User: An arginine on one of the target's helices lies where two of my nanobody's loops meet. The target is a GNAT family N-acetyltransferase from Roseobacteraceae.

Target sequence: MKLRPLTHKDARACYALFHRTVHGGTGAFYDAAQRAAWAPALPHASDAALETWAERLTAGFSVCATRWGRIRGFFTMGHDGHIDFAYVALEEMGKGTAGRLYEACEAEARRLGLSHMETEASHLARRFFERRGWTVVARQTVIRDSVGIENFRMEKHLKRP

Starting nanobody: QVQLQESGGGLVQAGGSLRLSCAASGHTYSILRVGWFRQAPGKEREFVGAIFWSRGSTSYADSVKDRFTISRDNAKNTVYLEMNNLKPEDTAVYYCAAQNLRPWGNPLNPKWEYWGQGTQVTVSS

Modelled complex:
Amino acid sequence: MKLRPLTHKDARACYALFHRTVHGGTGAFYDAAQRAAWAPALPHASDAALETWAERLTAGFSVCATRWGRIRGFFTMGHDGHIDFAYVALEEMGKGTAGRLYEACEAEARRLGLSHMETEASHLARRFFERRGWTVVARQTVIRDSVGIENFRMEKHLKRP
Amino acid sequence: QVQLQESGGGLVQAGGSLRLSCAASGHTYSILRVGWFRQAPGKEREFVGAIFWSRGSTSYADSVKDRFTISRDNAKNTVYLEMNNLKPEDTAVYYCAAQNLRPWGNPLNPKWEYWGQGTQVTVSS
């Protein structure tokens, strides 16, 4: 398992991973309409949608985990310490892959001199972040395509060692 | 939050040229894309063109293709609209707008969340 930055060439693979993980891994908390609104299908012929996704993936700090040249997970973080995307393949869950990707994000936040980090975690991701010293600051519902999706605003204060 | 301010509008004769600027301030690291829109009196606001903040890829409405050019200077946090071969029908208030990089809303078609106050362009014959 190797870590590297994302590039625009990774966009389709990352979207496929994102889509598969949302639709296959969140059903305990989110119904089919919520999953469809959260991770809509990528249009086959739409280069504009793929370009938008690629830009979102690469605008800040990004890292992916690879196995046999295939992306097994990816995290992205804005230069302000906001984790925007944090996904691992269903087969990588519980195997430490997300933890390695997270540590790369926290290391970058500390390298930038940031005093805290933020994210909006799903019901499933909440425990992952809590185990790493994050706290919930608000339970909220976001609207995507007229569908309400509950998540948790979370933060971590980065104390000097 | 991102603040946008247009400038460079004015009166110009048909066939002439004008360059508009859109200066961005605030949390500019959260900008995904900057677009130009225009609204003529009595008409709905229409898309003119846009540029991705990071990559600089551009797109244009058919009505202005080949006459208008969008560019950026990220060191100055500024996007430009160069308008050439202007026609009376280009007369409008021109707005710049920005899409938020954050994953709020549709990840494939984000909203134009931030708007400037507009600058008047008047093209006379």

How do they fit together?

Reply: All structures and binding outcomes here are computed, not measured. Numbering is sequential along each chain, not by an antibody scheme. That arginine is the target's R56, touched by the binder's L32 in CDR1 and L101 in CDR3. CDR2 faces the nearby target residues E51 and E55, while CDR3 also reaches D80, D84 and R144. Each round is compared with the running best, initially your starting design.

User: What does the binder swap L32->Q do?

Reply: Predicted binding is reduced. Leucine packs against the target's E55 and R56. Glutamine keeps the R56 contact and hydrogen-bonds to the backbone of T52, but loses E55. The polar bond apparently does not repay the lost nonpolar packing.

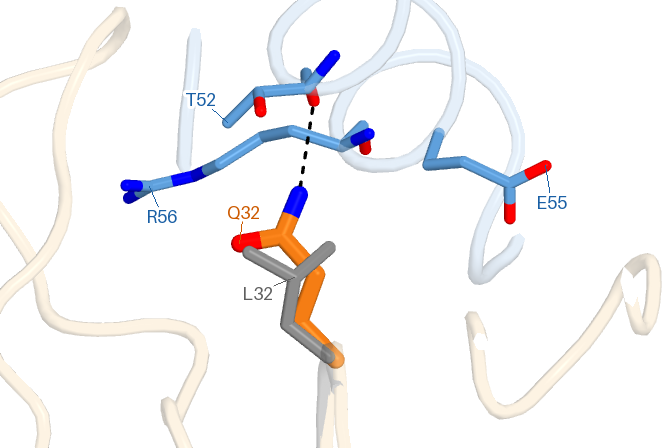
L32->Q near target T52, E55 and R56, with the old side chain gray, the new one orange and the target blue. In every panel, a dashed line is a polar contact in that particular model; the text follows the consensus of the predictions, so the two can differ.

User: And L32->R + R102->M?

Reply: The pair ranks far worse, with no reliable pose. It removes both the leucine and CDR3's R102, which forms salt bridges with the target's D80 and D84. Methionine cannot supply that charge, but either swap could be responsible.

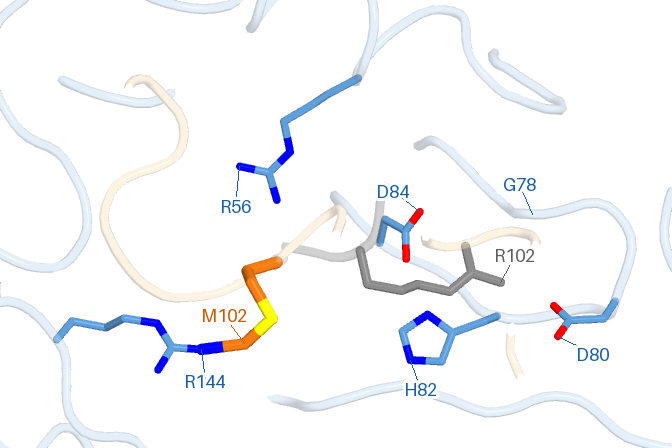
R102->M beside target D80, H82 and D84.

User: What about L32->D + F52->L?

Reply: This is predicted to impair binding severely, and the model cannot place the binder confidently. In the running best, CDR2's F52 lies against the target's E51, T52 and E55. Shrinking it while adding an acid near E55 may undermine the helix contact.

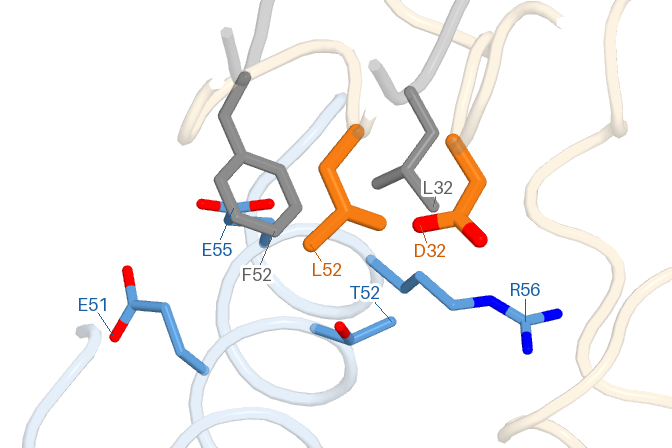
L32->D + F52->L near target E51, T52, E55 and R56.

User: How does L32->E fare alone?

Reply: It ranks far worse, again without a trustworthy pose. Glutamate resembles glutamine in shape yet does more damage, which suggests repulsion from the target's E55 on top of losing the leucine.

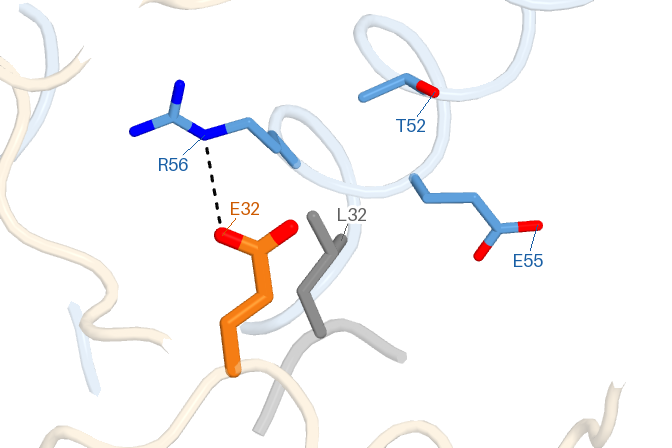
L32->E near target T52, E55 and R56.

User: What happens with R55->Y in CDR2?

Reply: The nanobody is predicted to bind more weakly. Its arginine hydrogen-bonds to the target's H8 and engages E55, whereas tyrosine only rests against H8. Binder L101 also stops packing on R56. A long, positive side chain seems better suited to this acidic neighborhood.

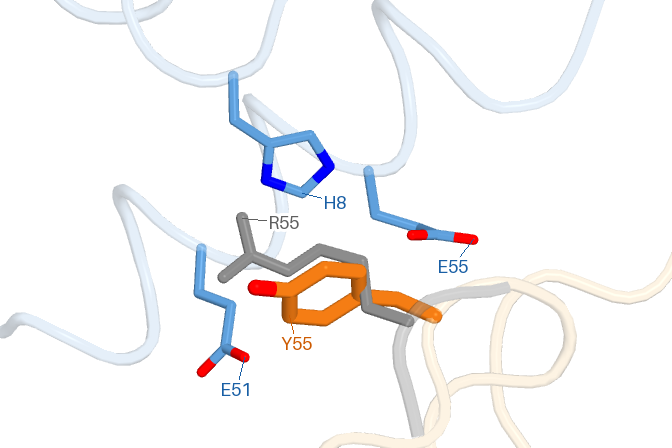
R55->Y among target H8, E51 and E55.

User: And N106->G in CDR3?

Reply: Predicted binding is improved, and this becomes the running best. Asparagine only grazes the target. Glycine forms a backbone-to-backbone hydrogen bond with the target's W38 and another backbone bond to R144, while the backbones of binder P103 and G105 gain bonds to R56. Removing the side chain probably lets the loop settle closer.

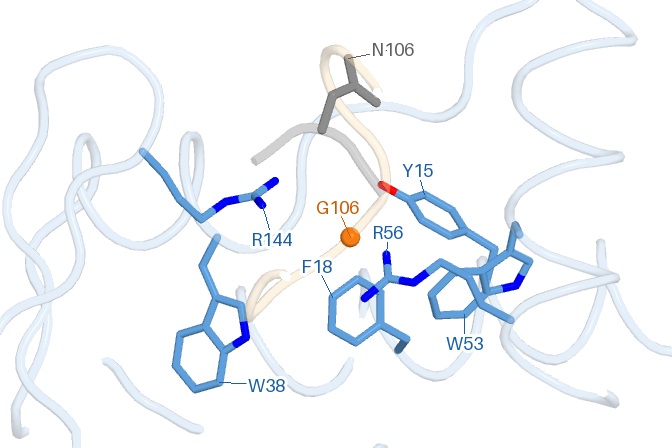
N106->G near target W38, R56 and R144, with the old binder overlaid on the new pose.

User: With G106 in place, what does R102->T do?

Reply: It is expected to reduce affinity sharply. The salt bridges to target D80 and D84 vanish, as does packing on H82. Threonine offers only a backbone bond to R56, and binder P103 and G105 lose theirs. This acidic patch appears to need arginine's reach and charge.

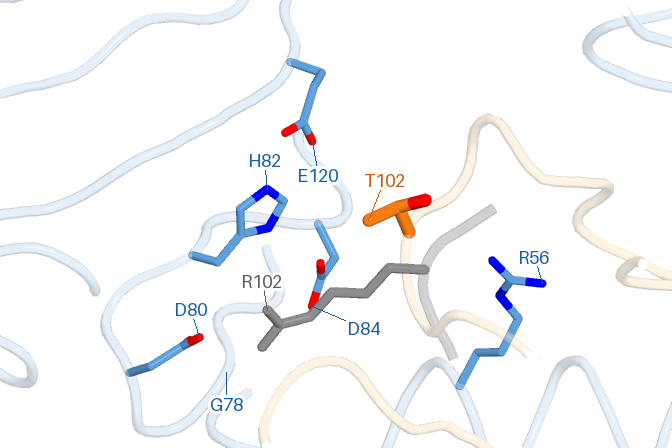
R102->T with target R56, D80, H82 and D84.

User: How about G105->D?

Reply: Predicted binding is essentially unchanged, so glycine stays. Aspartate replaces a backbone bond to the target's R56 with a salt bridge. However, binder R102 loses its bridge to D84, and W104 its contact with W38. The gains and losses plausibly cancel.

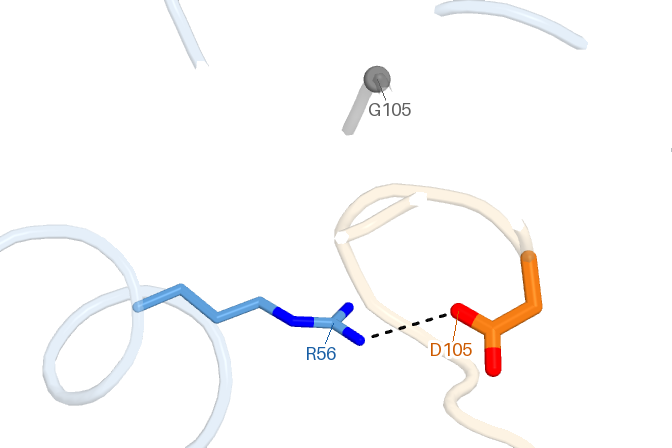
G105->D beside target R56, with the old binder overlaid on the new pose.

User: What comes of L101->T + R102->Q?

Reply: Together they rank far worse. Threonine trades leucine's contacts with target R56 and A59 for a hydrogen bond to D84. Glutamine bonds to H82 but makes no salt bridges, and binder G106 lets go of W38. This fits a need for R102, although the swaps are not separated here.

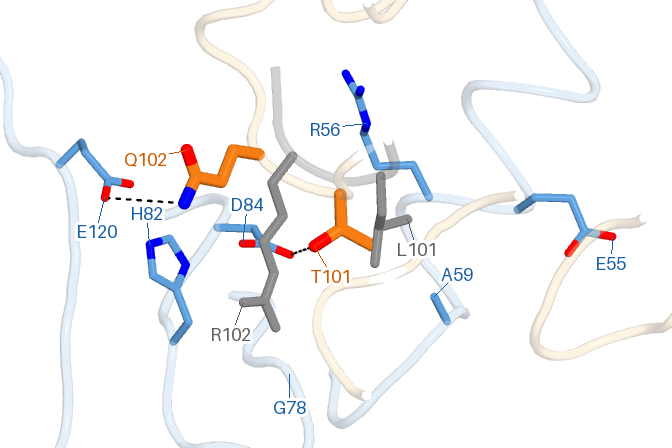
L101->T + R102->Q near target R56, A59, H82 and D84.

User: And G105->F?

Reply: It is predicted to impair binding. Phenylalanine packs against the target's W38, V142 and I149, but glycine's bond to R56 goes, and the backbone bond to R144 passes from binder W104 to F105. Since W104 uses that same surface in the running best, the new ring may compete with it.

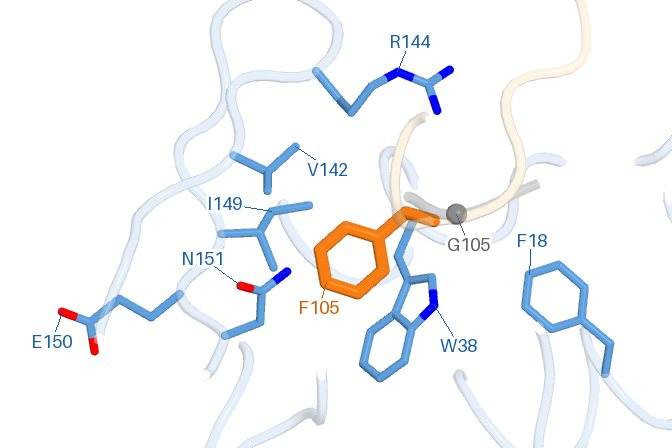
G105->F among target W38, V142, R144 and I149.

User: What about F52->H + L101->G?

Reply: Predicted binding is greatly reduced, and no dependable pose emerges. Histidine makes the ring facing target E51 and E55 more polar, while glycine removes the side chain lying on R56 and A59. Both may weaken packing along the helix, in unknown shares.

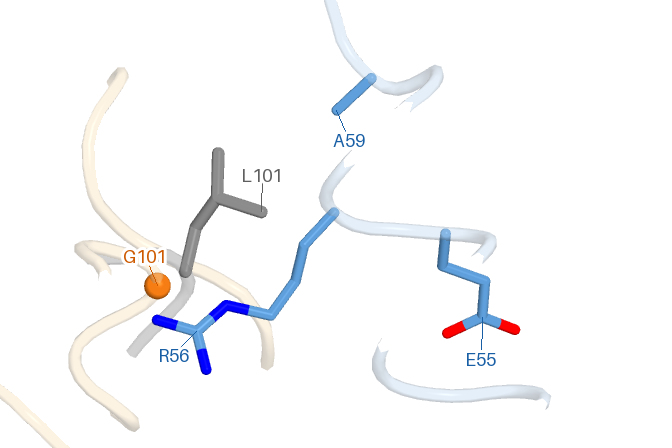
L101->G near target E55, R56 and A59.

User: How does G105->D + L108->F do?

Reply: It ranks worse. At 108, phenylalanine adds the target's Y15, L42, P43 and A49 to leucine's contact with P40. Yet D105 now only brushes R56, and binder G106 loses its bond to W38. Because G105->D alone is neutral, the bulkier ring may be displacing the loop.

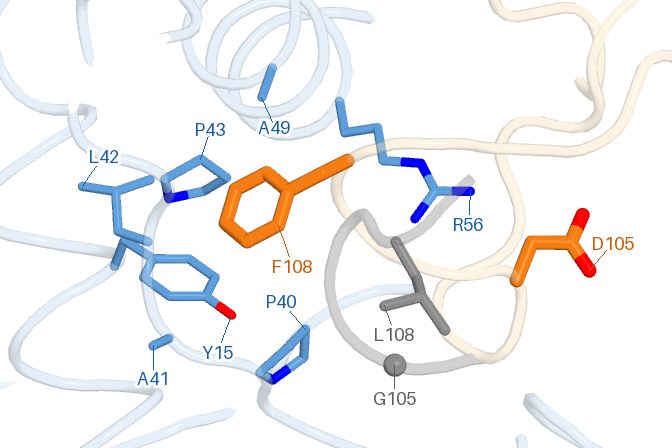
G105->D + L108->F with target Y15, P40, L42, P43, A49 and R56.

User: Back in CDR2, what does S54->L do?

Reply: It is expected to reduce affinity. Serine and leucine both touch the target's A59, and binder R55 even gains packing on E51. The contacts do not explain this result.

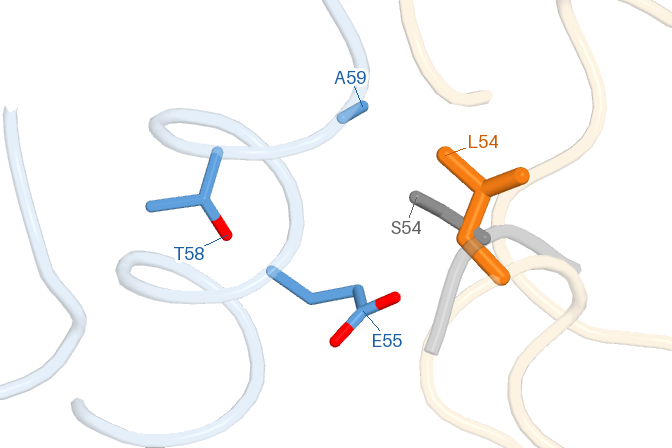
S54->L near target E55, T58 and A59.

User: And R55->Y + G106->L?

Reply: This design is predicted to bind more weakly. Tyrosine still touches the target's H8 and E55 but cannot keep arginine's salt bridge to E55. Leucine leans on R144, giving up glycine's backbone bonds to W38 and R144. R55->Y ranks worse by itself in the earlier round, so the leucine's share is uncertain.

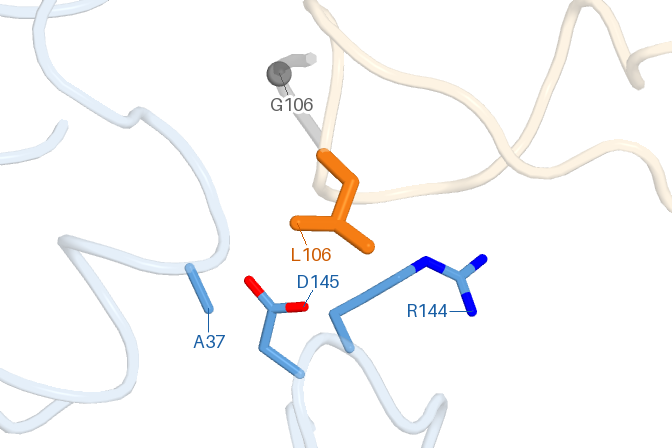
G106->L near target A37, R144 and D145, with the old binder overlaid on the new pose.

User: What happens with R102->N?

Reply: Predicted binding is reduced. Asparagine hydrogen-bonds to the target's E120 and, through its backbone, to R56, but the bridges to D80 and D84 are gone. The E120 bond may be why it suffers less than threonine, though neither neutral residue replaces arginine.

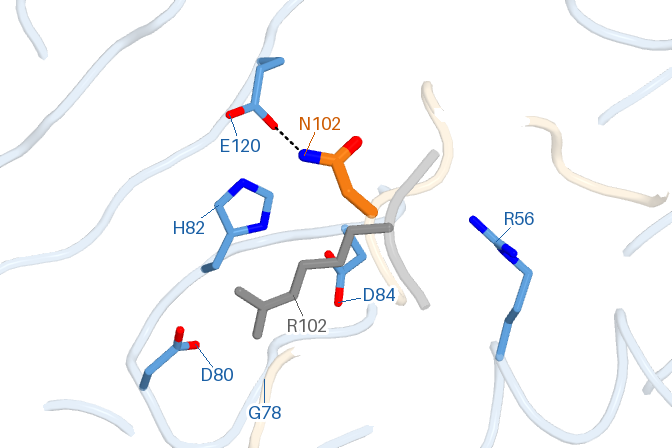
R102->N with target R56, D80, D84 and E120.

User: How about P103->E + W104->N?

Reply: The combination ranks worse. Glutamate exchanges proline's contacts with target R56 for a salt bridge to R144. Tryptophan fills a pocket lined by the target's W38, E120, S122, V142, I149 and N151, whereas asparagine merely skims R56. Vacating that pocket is a plausible cost, but this round does not isolate it.

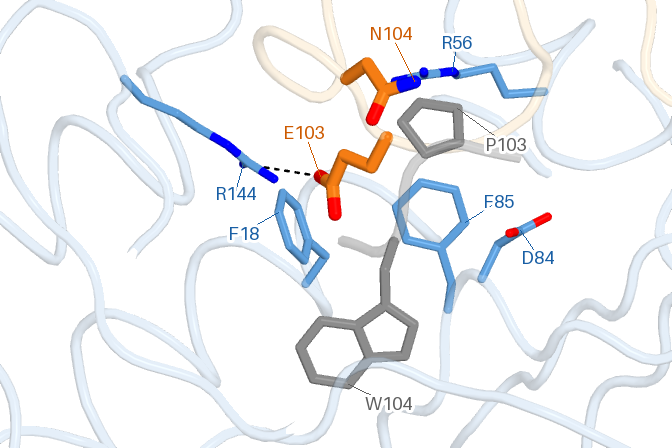
P103->E + W104->N near target R56, D84, F85 and R144, with the old binder overlaid on the new pose.

User: And W104->T alone?

Reply: It is predicted to impair binding heavily. Threonine hardly reaches the target, losing the pocket and tryptophan's hydrogen bonds to R144 and the E120 backbone. Binder P103, G105 and G106 lose backbone bonds too, suggesting that the large ring anchors the loop. The milder outcome with asparagine might reflect compensation by E103.

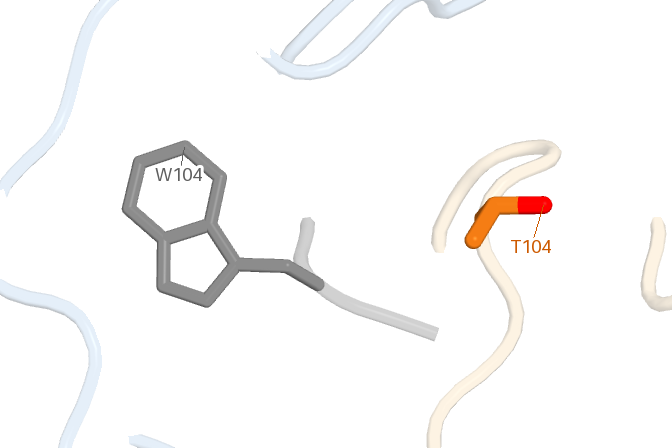
W104->T, with the old binder overlaid on the new pose and no target residue near enough to draw.

User: What does S57->K + P107->G do?

Reply: The nanobody is predicted to bind more tightly, making this the running best. In CDR2, serine scarcely contacts the target's E51, while lysine packs against it and forms a salt bridge. In CDR3, glycine gives up proline's packing on Y15 and W53 but bonds to R56 through its backbone. Added charge and loop flexibility could each help, and neither swap is tested alone.

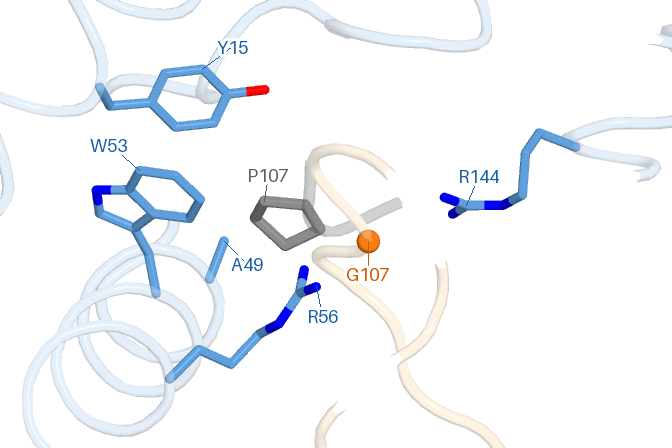
P107->G near target Y15, W53 and R56.

User: Which design comes out best overall?

Reply: The one carrying S57->K + N106->G + P107->G. It ranks far better than the start, and its interface is predicted with confidence.

Final sequence: QVQLQESGGGLVQAGGSLRLSCAASGHTYSILRVGWFRQAPGKEREFVGAIFWSRGKTSYADSVKDRFTISRDNAKNTVYLEMNNLKPEDTAVYYCAAQNLRPWGGGLNPKWEYWGQGTQVTVSS

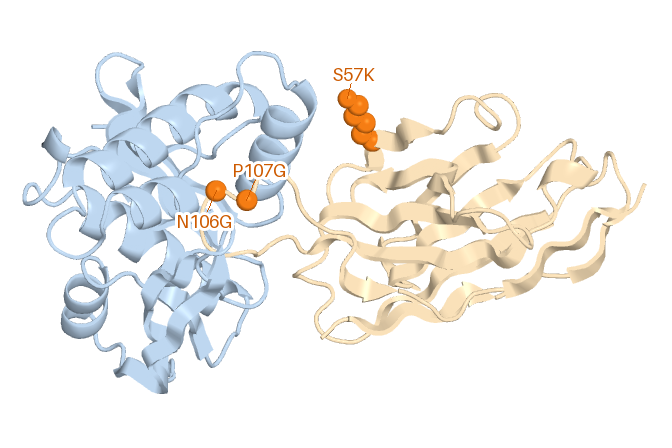
The final complex, with the target pale blue, the binder pale orange and side chains that differ from the start as orange spheres.

User: So what does this target want from a binder?

Reply: The predictions favor two CDR3 anchors: R102, long and positive, against the target's D80 and D84, and W104, large and aromatic, in the pocket beside W38 and V142. They also favor glycine at binder position 106, within a glycine run from 105 to 107 whose backbone bonds to the target's R56 and W38. Aspartate is tolerated at 105 without a gain.

Along the target's E51 and E55, the favored design uses positive side chains, R55 and K57, and keeps nonpolar packing from L32, F52 and L101. The evidence for F52, K57, L101 and G107 comes only from paired swaps.

The predictions argue against polar or especially acidic replacements for binder L32, neutral ones for R55 or R102, and small ones for W104. Extra bulk at 54, 105 and probably 108 is also disfavored, even where it adds contacts.